The target is a bacterial protein containing a DUF4268 domain.

Target sequence: MIRFQVIERRGANLYQVLRGAMRSKELRTFYLAMHGRRVCHTNPSYSGWMRWSHADGVITCQVVSPRQPGTEWRLFSAFVGRLADRFADLIQCVNIQFNGPLPKGPLKRRPKRARRKR

Starting minibinder, 70 residues: MKKRKTIRHLSRYFPETVTKKQVERVIKDLIEEAKENNANVELHLIFDDEISLEDIKKQFKDIEGFKILD

Predicted complex (target, then binder):
């Protein structure tokens, strides 16, 4: 699962602009499913979907791929690529969270730790 | 059944042009997702503005399930 939150620019409604662009086929690579609660890629090789919601100028998004776990990055990168390419002027910030802290394996230890696990 | 929850360490950056409602929505949605997954969240909030800890405490004191740590 990849989580991200899009902070819209003040007065922008990116959520409605994106929905309109998908419905009008201006944005052809994605479509809305599940009564608009999911964003899917039109190419079926992109496994999974993005769940999303909108309130108070924030779009909260979760990309999932239950049938092919670990492939969420394909849909995620395609969608965020479109945000950056065509809709950047409606966005203040995108905060991205990958699966939480990584397990500590044979990686070199790092000394910086304020509030993180090693 | 054990009620031990995992702790998620998350960071969120807020540019100076963000509104109070946007910050609250970001946090509320993270808390709601954590509840759905039976997890706790430790948030590191990063603001472009110089914001006093006391102003942050006032702004977020009424958010259910949210506690500011030192």

The site consists mostly of target strands, with nonpolar I7 and V58 among polar residues such as R3, Q5, Q92 and N95, plus D56 in a loop. The binder meets it with its first strand, its first helix and the loop between them. Every structure and outcome here is computed, and none rests on a binding measurement. Each mutant is compared with the parent sequence, meaning the best design so far.

Q: How does R25L/E42D fare?

A: It comes out far behind in the prediction. In the parent helix, R25 rests against target A55, D56 and V58 and forms a salt bridge with D56, while binder E42 has no steady contact. Leucine cannot form that bridge, which may help explain why no reliable pose emerges.

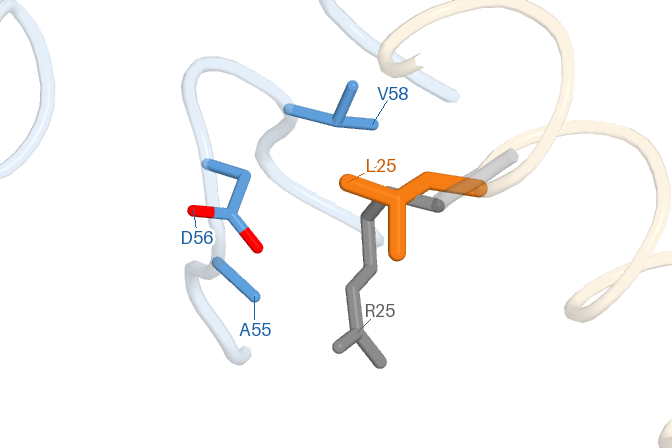
R25L, with the old side chain in gray, the new in orange, and target A55, D56 and V58 in blue. Here and below, any dashes link polar atoms that lie close in one sampled model; the text follows the consensus of the predictions, so the two can differ.

Q: What does R25K/E33Y/L69E do?

A: The prediction puts it far behind, with no dependable pose. Lysine keeps the charge at helix position 25 but changes its reach, and tyrosine removes the salt bridge from E33 to target R3. Either could matter, whereas binder loop residue L69 had no steady partner.

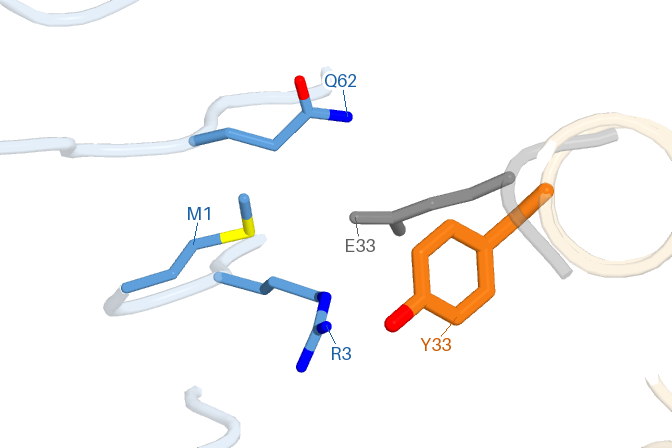
E33Y, overlaid on the parent pose, near target M1, R3 and Q62.

Q: What about Q22R/E42R/L69I?

A: This mutant falls far behind and cannot be placed confidently. Helix residue Q22 fits against target I7, G57 and V58, hydrogen bonding to Q92 and the backbone of E8 and G57. Arginine may be too long for that niche.

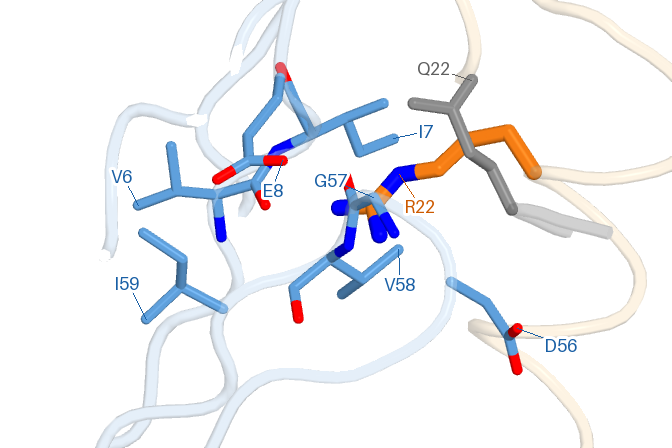
Q22R, overlaid on the parent pose, among target I7, E8, G57 and V58.

Q: How does Y13I/P15Y/T17L compare?

A: It is predicted far behind, its placement uncertain. These strand and loop residues met target Q92, C93 and N95. Replacing proline may reshape the loop, and the leucine side chain cannot reproduce threonine's hydrogen bond to Q92.

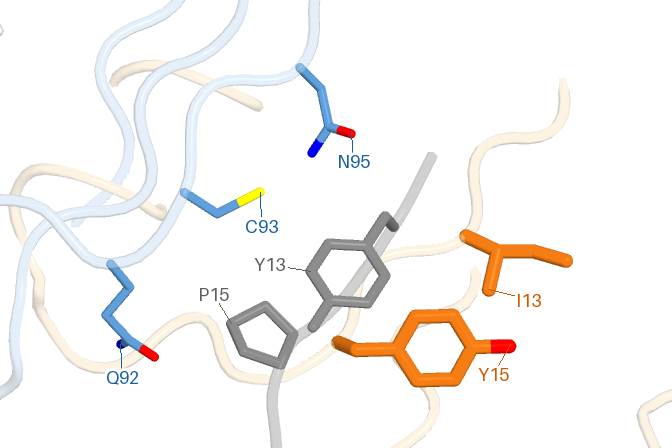
P15Y and Y13I, overlaid on the parent pose, beside target Q92, C93 and N95.

Q: What follows from L10D/D70N?

A: It comes out behind, in a different pose. Strand residue L10 lay against target Q97, and the shorter, charged aspartate gives up that contact. Binder position 70 has no steady partner before or after.

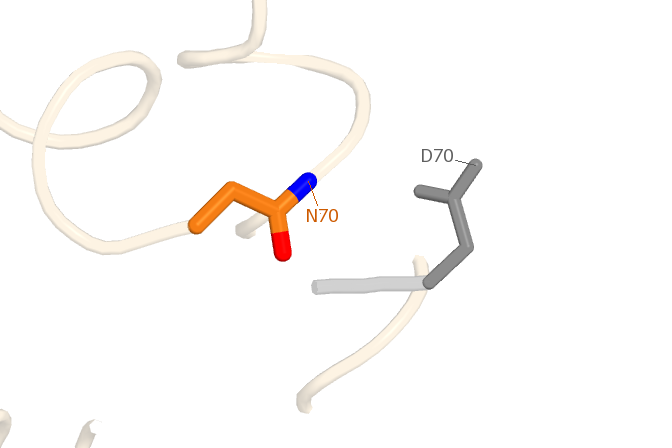
D70N, with the parent overlaid on the mutant pose and no target residue close enough to draw.

Q: Where does L30V/E33L/L69Y land?

A: Behind the parent sequence. On the helix, L30 only grazed target Q5, whereas V30 meets Q97, and L33 trades the salt bridge with target R3 for packing against M1, R3 and Q97. The pose shifts and the binder strand loses contacts with target Q5 and Q97, perhaps outweighing the gains.

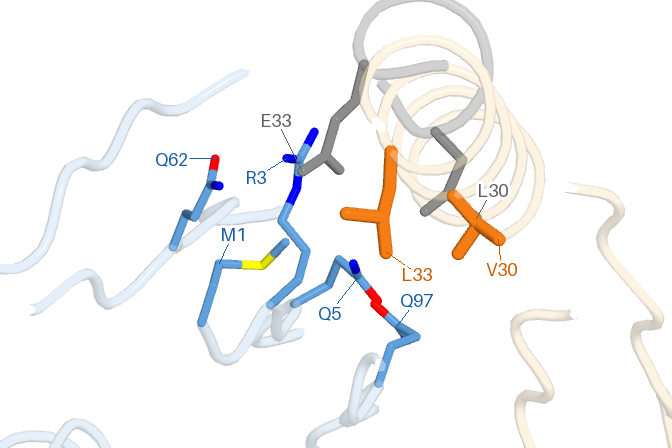
E33L and L30V with target M1, R3, Q5 and Q97.

Q: What is the result of H9F/R25Y?

A: The prediction leaves it far behind, without a trustworthy pose. Strand residue H9 had no steady contact, so suspicion falls on position 25, where a bulky neutral ring replaces the partner of target D56.

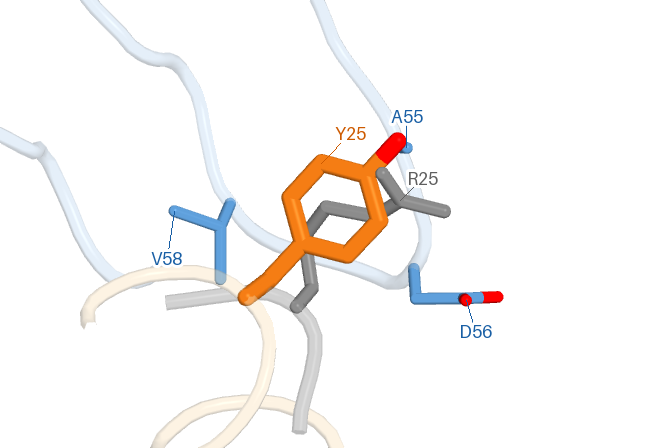
R25Y beside target A55, D56 and V58.

Q: And H9V/L30M/L69I?

A: It finishes behind. Binder position 30 goes from brushing target Q5 to brushing Q97, while 9 and 69 stay unengaged. The pose shifts, and the lost hydrogen bond from binder R12 to target Q5 may contribute.

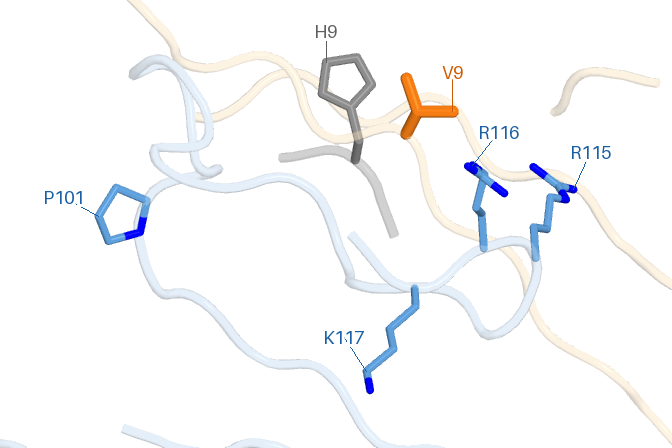
H9V with target P101, R115, R116 and K117.

Q: How does R25V/E33I/E42F perform?

A: It comes out behind in the prediction. V25 still touches target D56 and V58, I33 lies against target R3 and Q97, and F42 finds no partner. Both original salt bridges vanish, yet a shifted pose survives, so losing the D56 bridge cannot alone explain the larger setbacks involving position 25.

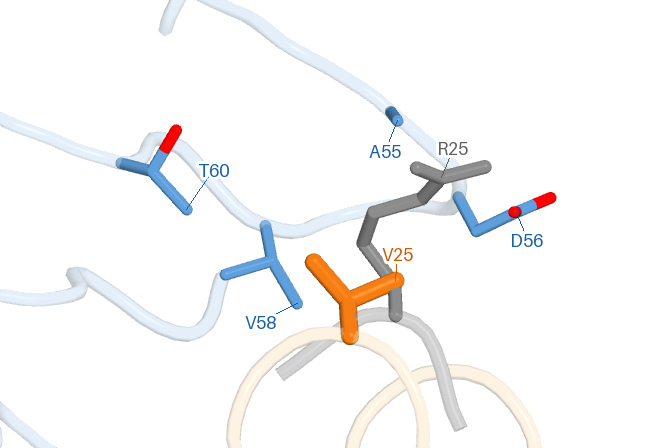
R25V with target A55, D56, V58 and T60.

Q: What happens with H9D/S11E?

A: The mutant drops behind. Neither strand position contacts the target steadily before or after, so the effect seems indirect. As the pose moves, binder R12 loses its bond to target Q5, and binder Y13 leaves target C93.

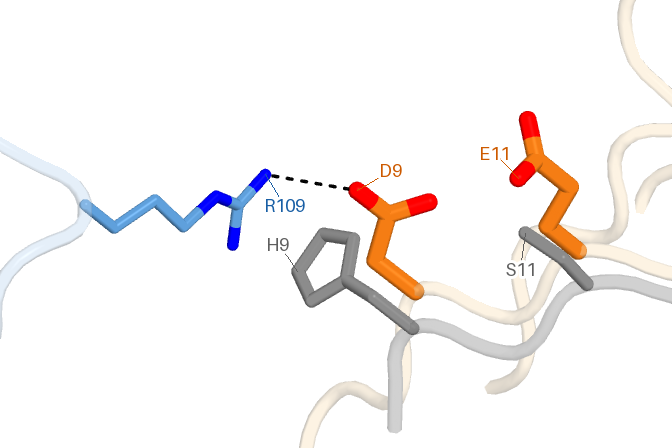
H9D and S11E near target R109, with the parent overlaid on the mutant pose.

Q: What comes of R12V/Q22E/D29F?

A: It ends far behind, with no convincing placement. Valine and phenylalanine remove side-chain hydrogen bonds to target Q5 and T60, respectively. Glutamate keeps the shape of Q22 but lacks its amide donor, which the target backbone may need.

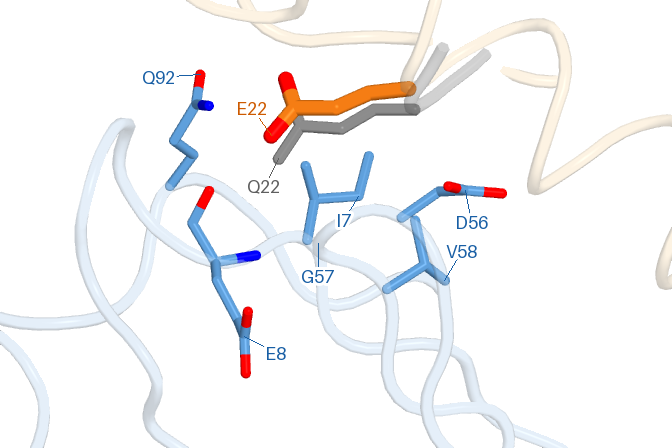
Q22E, overlaid on the parent pose, near target I7, E8, G57 and Q92.

Q: How does R12H/L30E/E33F fare?

A: It comes out ahead in the prediction and becomes the parent sequence. In a shifted pose, E30 takes over the salt bridge to target R3, while F33 lies against target M1, R3 and N99. H12 stays against target N95 but drops the bond to Q5. Supplying both a charge partner and nonpolar cover for R3 plausibly helps, though no substitution is tested alone.

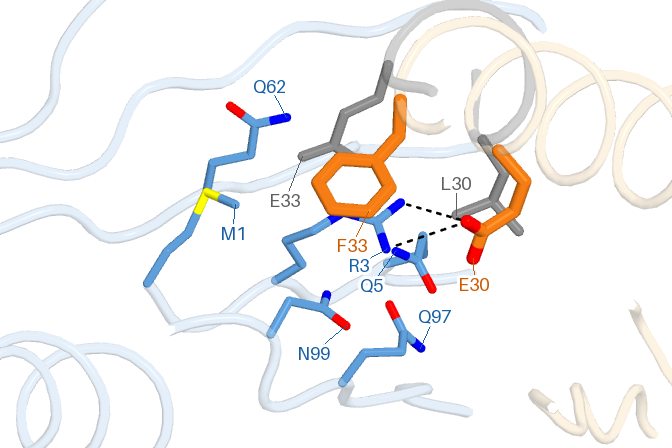
E33F and L30E with target M1, R3, Q5 and N99.

Q: What does K5P/D29S do?

A: It moves ahead, and both substitutions carry forward. Helix residue D29 hydrogen bonded to target T60, whereas serine only skims R3, Q5 and T60. Binder loop position 5 remains unengaged. The contacts do not explain the gain.

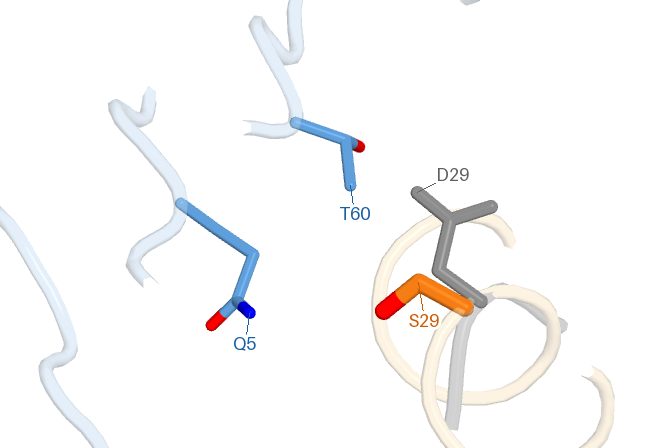
D29S near target Q5 and T60, with the parent overlaid on the mutant pose.

Q: What about K3T/Q22F/E36W?

A: The prediction places it far behind, with no reliable pose. Of these binder residues, only Q22 had steady contacts. Phenylalanine cannot make its hydrogen bonds and may crowd the space by target I7 and G57.

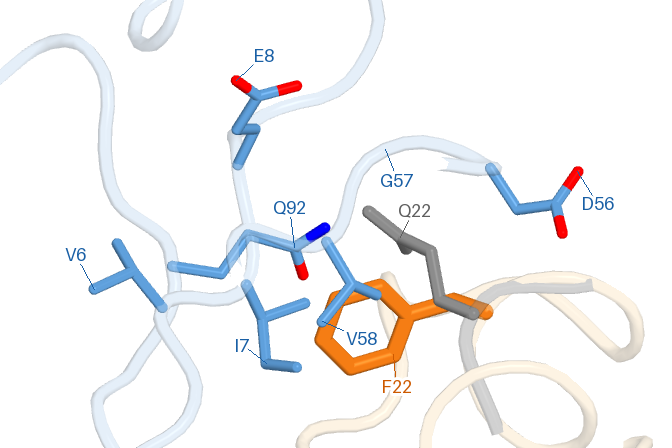
Q22F, overlaid on the parent pose, among target I7, E8, G57 and V58.

Q: Where does L10D/E30D land?

A: It comes out behind. The shorter D30 keeps the salt bridge to target R3, but D10 hardly reaches target Q97, where leucine packed. Binder H12 also loses a hydrogen bond to target N95, so a loosened strand may be responsible.

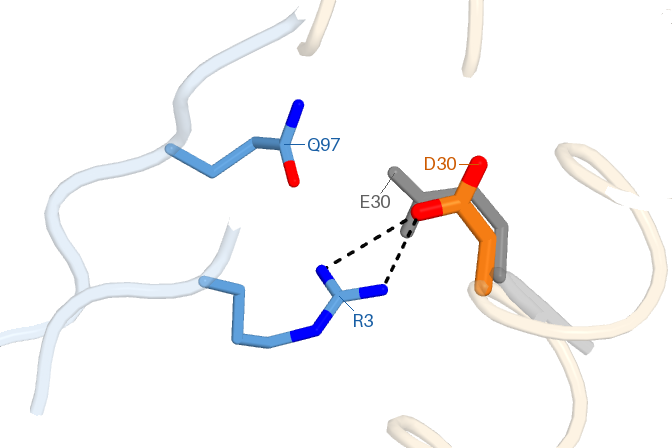
E30D with target R3 and Q97.

Q: How does R8L/T17G/A34G compare?

A: It is predicted ahead and becomes the parent sequence. Strand residue R8 only grazed target N99 and G100, whereas L8 makes a nonpolar contact with target L102. G17 gives up hydrogen bonds to target R10 and Q92, but neighboring binder E16 gains a backbone bond to Q92. G34, in the helix, has no steady contact. The new packing or the adjusted loop could account for the gain.

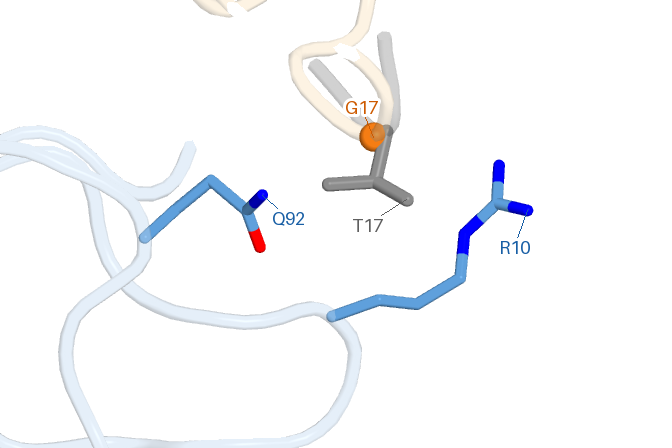
T17G with target R10 and Q92.

Q: What happens with V18L/T19Y/Q22H?

A: It falls far behind and cannot be placed with confidence. Binder V18 and Q22 both rested on target I7, while T19 brushed target R10. Larger loop residues may crowd this region, and histidine may miss glutamine's bonds to the target backbone.

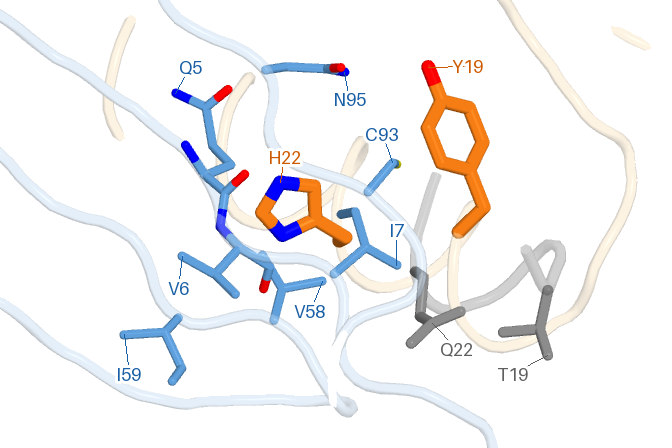
Q22H and T19Y, overlaid on the parent pose, near target Q5, I7, V58 and C93.

Q: What is the result of Y13R/F14V/F33L?

A: It comes out far behind in the prediction, lacking a dependable pose. In the strand, Y13 made a backbone hydrogen bond with target N95, which F14 lightly touched, and helix residue F33 covered target M1 and R3. An earlier mutant with L33 kept a pose, so the strand substitutions may be at least partly responsible.

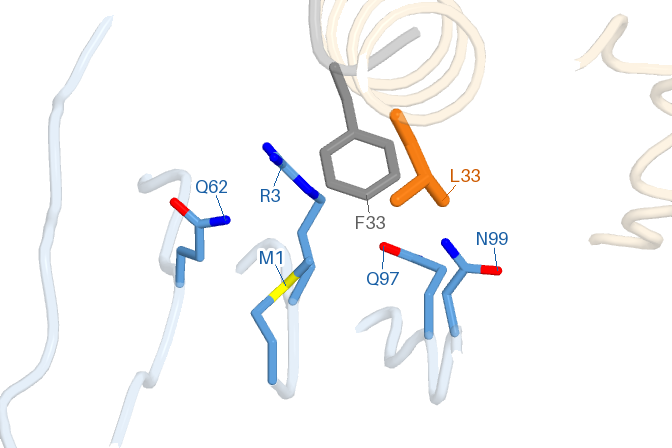
F33L with target M1, R3, Q97 and N99.

The best design carries K5P/R8L/R12H/T17G/D29S/L30E/E33F/A34G. It comes out far ahead of the start in the prediction, with a confidently modelled interface.

Final sequence: MKKRPTILHLSHYFPEGVTKKQVERVIKSEIEFGKENNANVELHLIFDDEISLEDIKKQFKDIEGFKILD

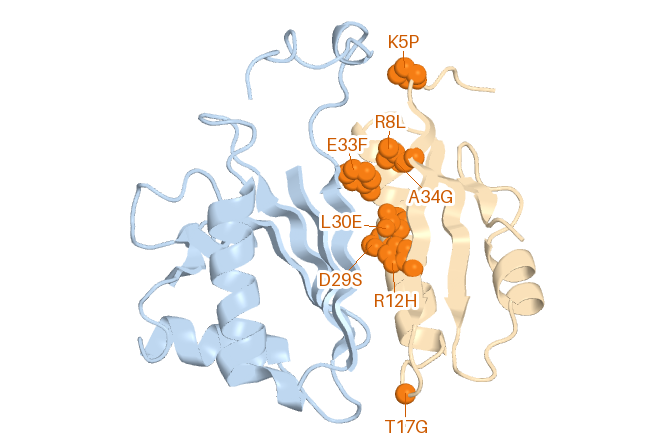
The final complex, with the target pale blue, the binder pale orange and side chains that differ from the start as orange spheres.

The predictions favor a binder helix with glutamine at 22, to pack by target I7 and V58 and bond to the backbone of E8 and G57, and arginine at 25, to pair with target D56. Further along, they favor valine at 26 against target Q5 and V58, glutamate at 30 to pair with target R3, and phenylalanine at 33 to cover M1 and R3. In the favored strand and loop, leucine at 8 meets target L102, H12 and Y13 hydrogen bond to target N95, and the compact, nonpolar P15 and V18 rest on target C93 and I7.

Every mutant combines substitutions, so these preferences remain inferences. With that caution, the predictions argue against replacing binder Q22 or R25, putting aspartate at 10, stripping the aromatic residues from 13 and 14, or making 33 nonpolar without an acid at 30 to partner target R3.